# Fitting a helical minibinder to steroid Delta-isomerase

A protein surface that mixes aromatic side chains with charged ones poses a chemical problem. A binder can gain by shielding the nonpolar groups from water, but it pays for any charge it buries without a partner. This site on steroid Delta-isomerase from Gammaproteobacteria presented such a mixture to a 90-residue minibinder.

Target sequence: MISAQQIQATMARYVELVDAGDIDGILALYASNATVEDPVGQAPLQGIDAIARFYREGLGAMKVSATQTGPVRATLNGCGAMPFRVDMEWGGQPCSLHVIDVMEFDADGKIRSMKAFWSEVNVTARGAA

Starting binder sequence: SEGMSPPDRAGRRYVVYQISVIAEALVLQNPDIQRMVRDGAPLDEIRAAARAELERLFREHLYIKWDDYMNGVLEASTDRVMEVIREELQ

Computed backbone of the complex, before any changes:
Amino acid sequence: MISAQQIQATMARYVELVDAGDIDGILALYASNATVEDPVGQAPLQGIDAIARFYREGLGAMKVSATQTGPVRATLNGCGAMPFRVDMEWGGQPCSLHVIDVMEFDADGKIRSMKAFWSEVNVTARGAA
Amino acid sequence: SEGMSPPDRAGRRYVVYQISVIAEALVLQNPDIQRMVRDGAPLDEIRAAARAELERLFREHLYIKWDDYMNGVLEASTDRVMEVIREELQ
Repeated sequence: MISAQQIQATMARYVELVDAGDIDGILALYASNATVEDPVGQAPLQGIDAIARFYREGLGAMKVSATQTGPVRATLNGCGAMPFRVDMEWGGQPCSLHVIDVMEFDADGKIRSMKAFWSEVNVTARGAA
Repeated sequence: SEGMSPPDRAGRRYVVYQISVIAEALVLQNPDIQRMVRDGAPLDEIRAAARAELERLFREHLYIKWDDYMNGVLEASTDRVMEVIREELQ
């Protein structure tokens, strides 16, 4: 079982990889049979091939930065929850997306399940003010 | 019959969904549209402005070819934006 400290380190590294746009690094954190819900409310993406397409076509197709905005909450049963912010520009409009990721880890310390909690109420346009 | 480009269905739907959520939020926060709502512009004019801005954002941020599927996405997104605007006017 991955330790709570290892969960904290892995989830902090995930945000660093998002910030760097390092898609291959992100994918290396996942188990081959993992699922992703991003945002929660859609049927899960199943397996590393679907997850890879998701990251390449989403994150890999745009310039973003990411900042962890609070501590990783890690449990003794292999789960973590982490708040972070993604900053991006859409149609010339700077904006921020505020997300909580919840991850479950397998015995090898790979992400088995990732659920990103966000919706339209978590998107903030950043105007000239 | 099916005239739609052969997409990766799971990947395409997921990315389009994310793009829709972000674009709709940005349209609702668009200062020109907020001004139209505040000033009591006719709802059909507000809808036309919202639709135009949604289309602009979709075309700038979707890597996929625009087709009949995307026309449907645009109409659904416009409807959701207008639902929020009508609720704010209550």

The binder's first helix ran from target Arg53, past Asp38 and Phe54, to the strands bearing Trp90 and Trp118. Its third helix and the following loop met target Trp90, Gly91 and Glu57.

All structures were computed, and each outcome reflects a model's assessment of the predicted interface, not a measurement. Every variant was made from, and compared with, the best design so far, called the template.

## The central helix and its neighbours

The first variant carried Q18D. Binder Gln18, in the first helix, had hydrogen-bonded to the side chain and backbone of target Asp38 and rested against Phe54 and Trp118. The variant came out level in the prediction, so the starting design remained the template. Binder Asp18 kept the contact with target Trp118 and formed a hydrogen bond to Gln42, which may have offset the cost of placing a negative charge near Asp38.

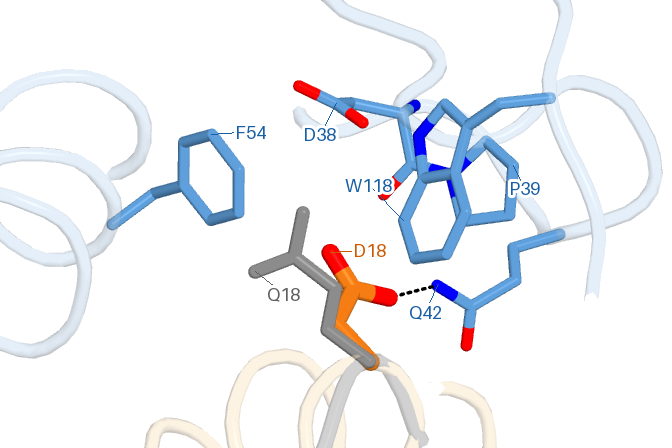
The Q18D edit, with the old side chain gray, the new one orange, and target residues including Asp38, Gln42 and Trp118 blue. Each close-up shows one of several predicted models, with close polar atoms joined by dashes; some don't hold up in repeat predictions, and the text doesn't count them.

One helical turn along, I22K replaced an isoleucine that lay against target Trp90, Trp118 and Val123. This variant fell behind in the prediction and was set aside. It could not be placed on the target with confidence, so its contacts were unknown. A likely difficulty was that lysine's charged tip would have to shed water to enter such nonpolar surroundings.

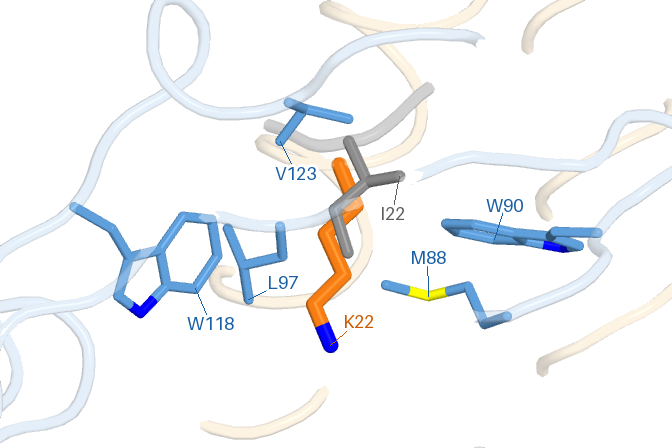
The I22K edit among target Met88, Trp90, Leu97, Trp118 and Val123.

In the binder's third helix, L57T shortened a leucine that touched target Trp90. The prediction showed little difference, and the template was kept. Threonine still reached Trp90, suggesting that this contact did not require the full bulk of leucine.

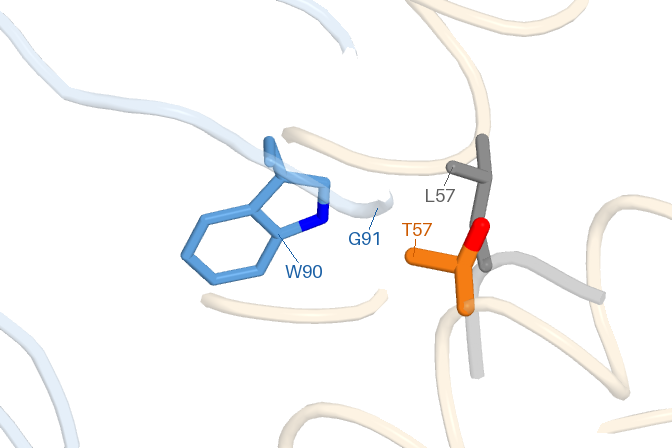
The L57T edit beside target Trp90 and Gly91.

The next variant combined V15Y and I19H in the first helix, where Val15 had contacted target Glu57 and Ile19 had contacted target Trp90. The pair ran about even with the template, and neither edit was retained. Each new ring met the same partner as the residue it replaced. Both positions may have tolerated rings, although opposing effects could also have cancelled.

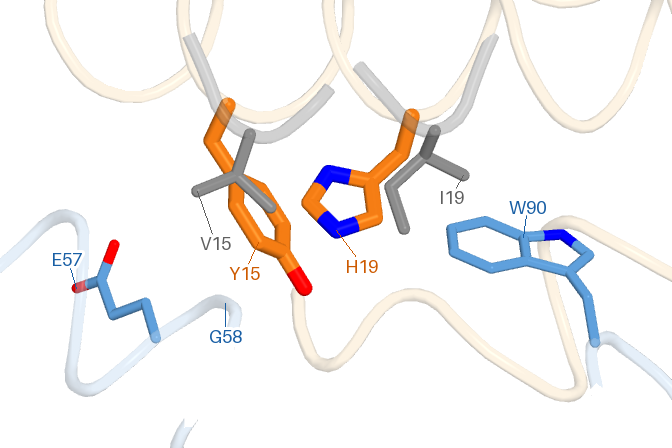
The V15Y and I19H edits with target Glu57, Gly58 and Trp90.

V15M alone exchanged the branched valine beside target Glu57 for a longer, flexible side chain. It came out neither ahead nor behind, and valine stayed. The methionine only grazed Glu57, so its extra length apparently found little to cover.

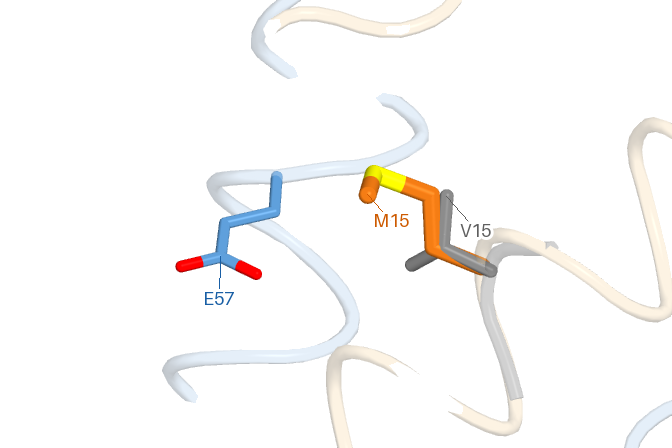
The V15M edit next to target Glu57.

I19M made a similar exchange at binder Ile19, which leaned on target Trp90. This variant came out ahead in the prediction and became the template. Met19 preserved the contact, while the backbone of binder Leu57 gained a hydrogen bond to the same tryptophan. An unbranched side chain may have adapted more readily to the indole ring, letting the third helix settle against it.

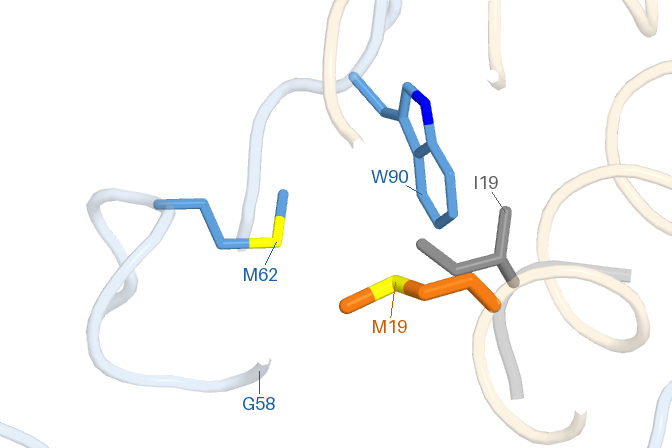
The I19M edit with target Gly58, Met62 and Trp90.

## The charged flank and the binder loop

With Met19 in place, R12Y altered a first-helix arginine that only brushed target Arg53 and Glu57. The result was essentially a tie, and the edit was not carried forward. Binder Tyr12 made slight contact with target Glu57, and elsewhere binder His61 lost its hydrogen bond to the backbone of target Gly91. Position 12 seemed too peripheral for this exchange alone to matter much.

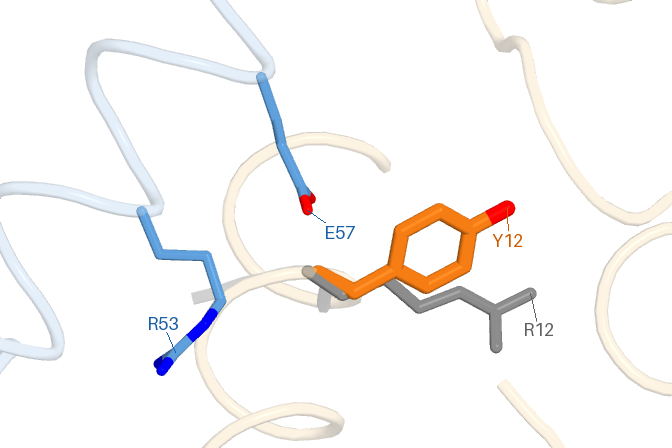
The R12Y edit near target Arg53 and Glu57.

H61E changed the loop after the third helix, where His61 touched target Trp90 and hydrogen-bonded to the backbone of Gly91. The prediction put this variant far behind, and it was dropped. Glutamate kept both interactions, but binder Tyr14 and Gln18 lost their hydrogen bonds to the backbone of target Asp38, and Tyr14 no longer rested against that residue. The local contacts did not explain so large a setback. Possibly the added negative charge, in the vicinity of target Glu89, shifted the binder's seating.

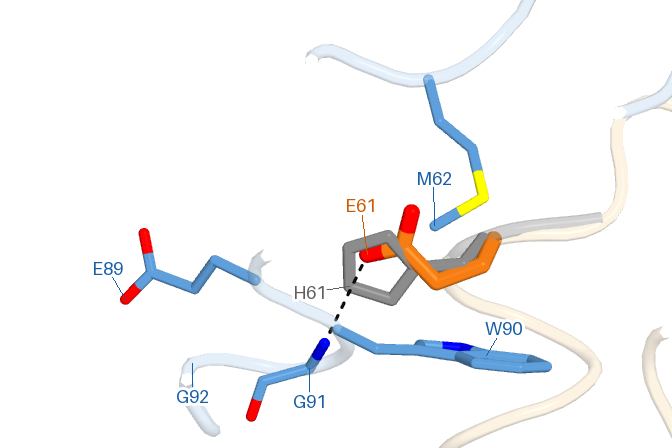
The H61E edit with target Met62, Glu89, Trp90 and Gly91.

V15R introduced a positive charge at binder Val15, which in this template touched target Phe54, Glu57 and Gly58. The variant came out behind, leaving the template unchanged. Arginine formed a salt bridge with Glu57 but gave up the other neighbours. Packing was also lost between binder Asp8 and target Arg53, and between binder Ala23 and target Trp90, while binder Glu60 replaced His61 in bonding to target Gly91. The new ion pair apparently did not repay these disturbances.

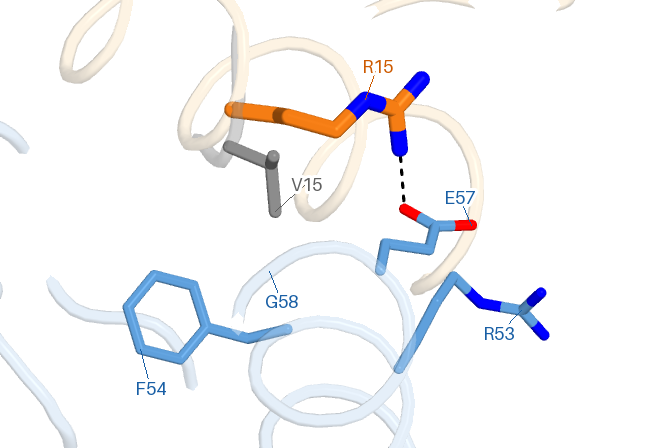
The V15R edit with target Arg53, Phe54, Glu57 and Gly58.

## The tryptophan patch

V15W and I22W placed large rings at two points on the first helix. Val15 had met target Phe54, Glu57 and Gly58, and Ile22 had met target Trp90, Trp118 and Val123. The combination trailed the template in the prediction and was not kept. Binder Trp15 touched target Glu57, Gly58 and Met62, while binder Trp22 added target Met88, Cys95, Ser96 and Leu97 to the isoleucine's partners. However, binder Tyr14 lost contact with target Glu37, and binder His61 lost its bond to target Gly91. The bulk may have displaced the helix, though neither edit could be blamed separately.

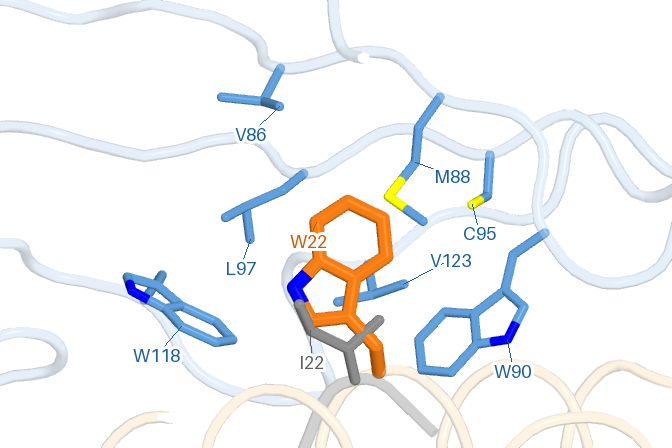
The I22W edit among target residues including Met88, Trp90, Leu97 and Trp118.

Another pair, R12P and I22R, replaced the arginine that skimmed target Arg53 and Glu57 and the isoleucine seated against target Trp90, Trp118 and Val123. This variant finished far behind and was discarded. The prediction offered no reliable arrangement of the complex. Proline can disrupt a helix, and arginine at position 22 plausibly met the same difficulty as lysine, but their contributions were not separated.

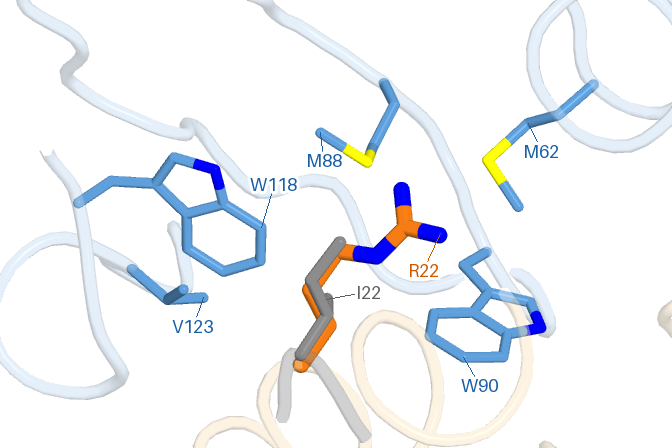
The I22R edit with target Met62, Met88, Trp90, Trp118 and Val123.

## Along the face of the first helix

Y14A removed a binder ring that contacted target Glu37, Asp38, Gln42, Leu45 and Phe54 and hydrogen-bonded to the Asp38 backbone. In the prediction the variant moved ahead, and Ala14 joined Met19 in the template. Alanine touched only target Leu45 and Phe54. Binder Pro7 now reached target Asp49, and binder His61 bonded to the backbone of target Glu57. Meanwhile, binder Gln18 lost its bond to the Asp38 backbone, and binder Leu26 and His61 drew away from target Trp90. The tyrosine may have crowded this part of the site, a reminder that an extensive set of contacts need not be a favorable one.

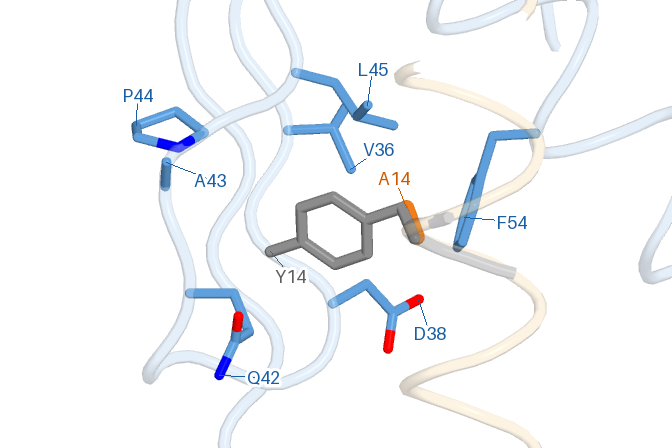
The Y14A edit with target residues including Asp38, Gln42, Leu45 and Phe54.

Farther along the helix, A25R lengthened an alanine that sat against target Glu120 and Val123. The predicted standing hardly moved, so alanine was retained. Arginine touched Val123 but formed no salt bridge with Glu120. Binder Leu26 regained target Trp90 while leaving Ala125, binder Val21 left target Ser119, and binder Gln29 lost its bond to the backbone of target Val123. The longer side chain seemed to rearrange contacts without net benefit.

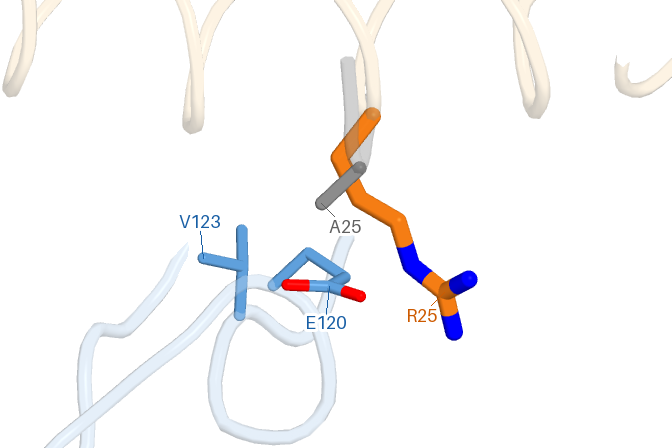
The A25R edit beside target Glu120 and Val123.

V15Y was then made on its own, replacing the valine that contacted target Phe54, Glu57 and Gly58. It came out level with the template and was not adopted. Tyrosine kept the same partners. Binder Leu26 and His61 returned to target Trp90, while His61 lost its bond to the backbone of target Glu57. There appeared to be room for this ring but no reward for it.

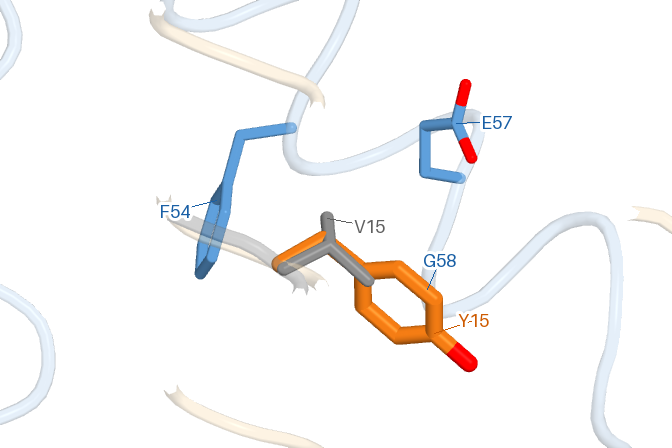
The V15Y edit with target Phe54, Glu57 and Gly58.

## The rim of the interface

In the loop after the third helix, L62P replaced a leucine that made only glancing contact with target Ala61. The prediction placed this variant ahead, and Pro62 entered the template. Proline settled against Ala61, binder Tyr17 reached target Gly41, and binder Gln18 and Met19 reached target Leu59. Lost in exchange were the contacts of binder Pro7 with target Asp49 and binder Ile22 with target Val123, along with the hydrogen bond from Gln18 to target Asp38. Because proline restricts the backbone, it may have held the loop in a shape suited to the target.

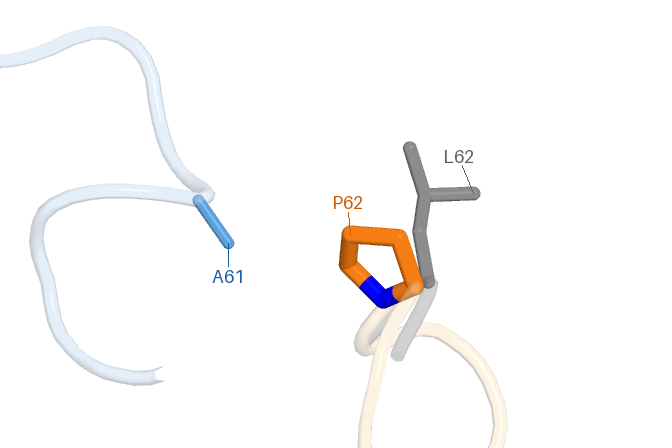
The L62P edit next to target Ala61.

E2D shortened an acidic residue in the binder's amino-terminal loop that had no persistent contact with the target. The variant kept pace with the template but did not replace it. Asp2 likewise found no steady partner, although binder Pro7 regained target Asp49 and binder Leu26 lost target Gln93. A conservative edit outside the interface presumably had little to act on.

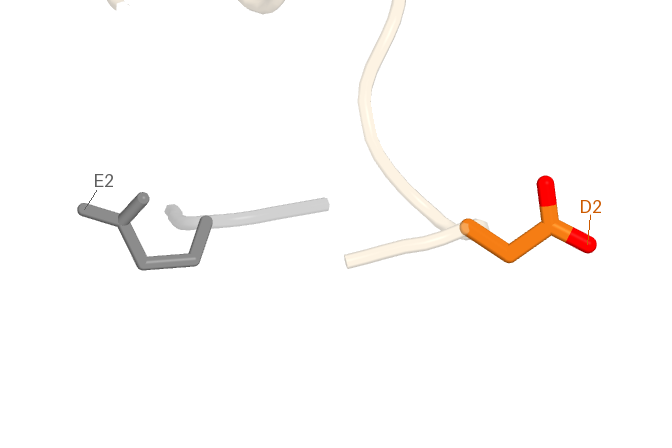
The E2D edit, with the old binder laid onto the new pose and no target residue close enough to be drawn.

R12Y and V15M were next made together. Binder Arg12 lay just within reach of target Arg53, while binder Val15 touched target Phe54, Glu57 and Gly58. The pair came out ahead in the prediction, and both edits were kept. Tyr12 lightly brushed target Arg53 and Glu57, and Met15 lay against Glu57. Binder Pro7 recovered target Asp49, binder Gln18 recovered its hydrogen bond to target Asp38, and binder Phe58 met target Trp90, while the recent contacts with target Gly41 and Leu59 disappeared. Each edit alone had made little difference on an earlier template, so the gain may have depended on their combination or on the intervening edits.

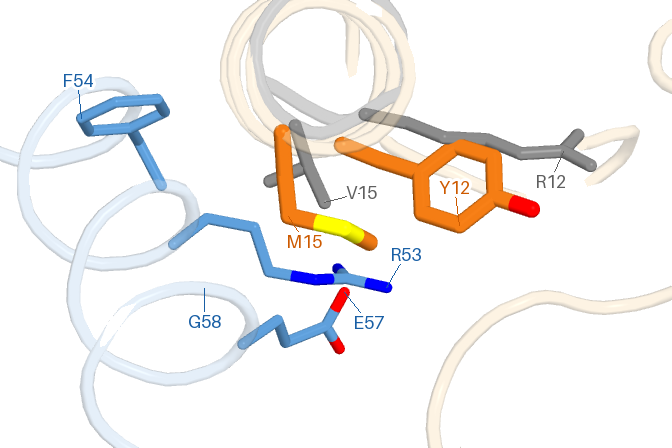
The V15M and R12Y edits with target Arg53, Phe54, Glu57 and Gly58.

## The interface as a whole

That variant was the best of the series. Carrying R12Y, Y14A, V15M, I19M and L62P, it came out far ahead of the starting design, with a confidently predicted interface.

Final binder sequence: SEGMSPPDRAGYRAMVYQMSVIAEALVLQNPDIQRMVRDGAPLDEIRAAARAELERLFREHPYIKWDDYMNGVLEASTDRVMEVIREELQ

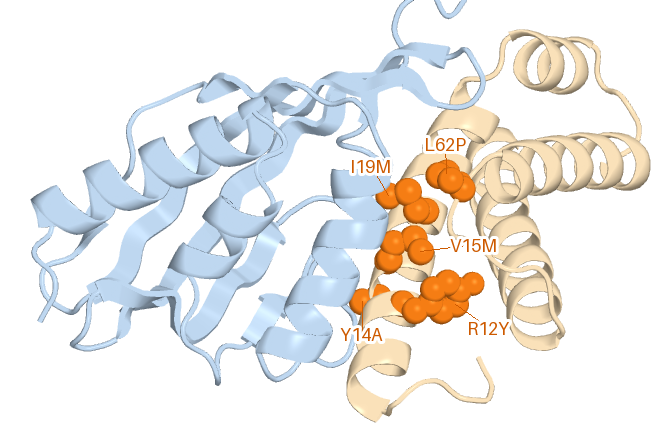
The final complex, with the target pale blue, the binder pale orange, and side chains that differ from the start as orange spheres.

The predictions favored a binder that covered target Trp90 and Trp118 with nonpolar side chains, supplied by Met19, Val21, Ile22, Ala23 and Leu26 in the first helix and Leu57 and Phe58 in the third. Polar interactions framed this patch. Binder Asp8 paired with target Arg53, binder Gln18 bonded to target Asp38, and binder Gln29 and Arg56 bonded to the target backbone, the former at Val123 and Ala125 and the latter at Gly91.

The clearest predicted preferences in the binder were for a small residue at position 14, flexible methionine at 19 and proline at 62. Tyr12 and Met15 were favored as a pair in that setting, while positions 18, 25 and 57 tolerated the alternatives tried. The predictions argued against positive charge at 15 or 22, glutamate at 61, and tryptophans at 15 and 22 together. At position 22, beside the target's tryptophans, they favored keeping a medium-sized nonpolar side chain such as isoleucine.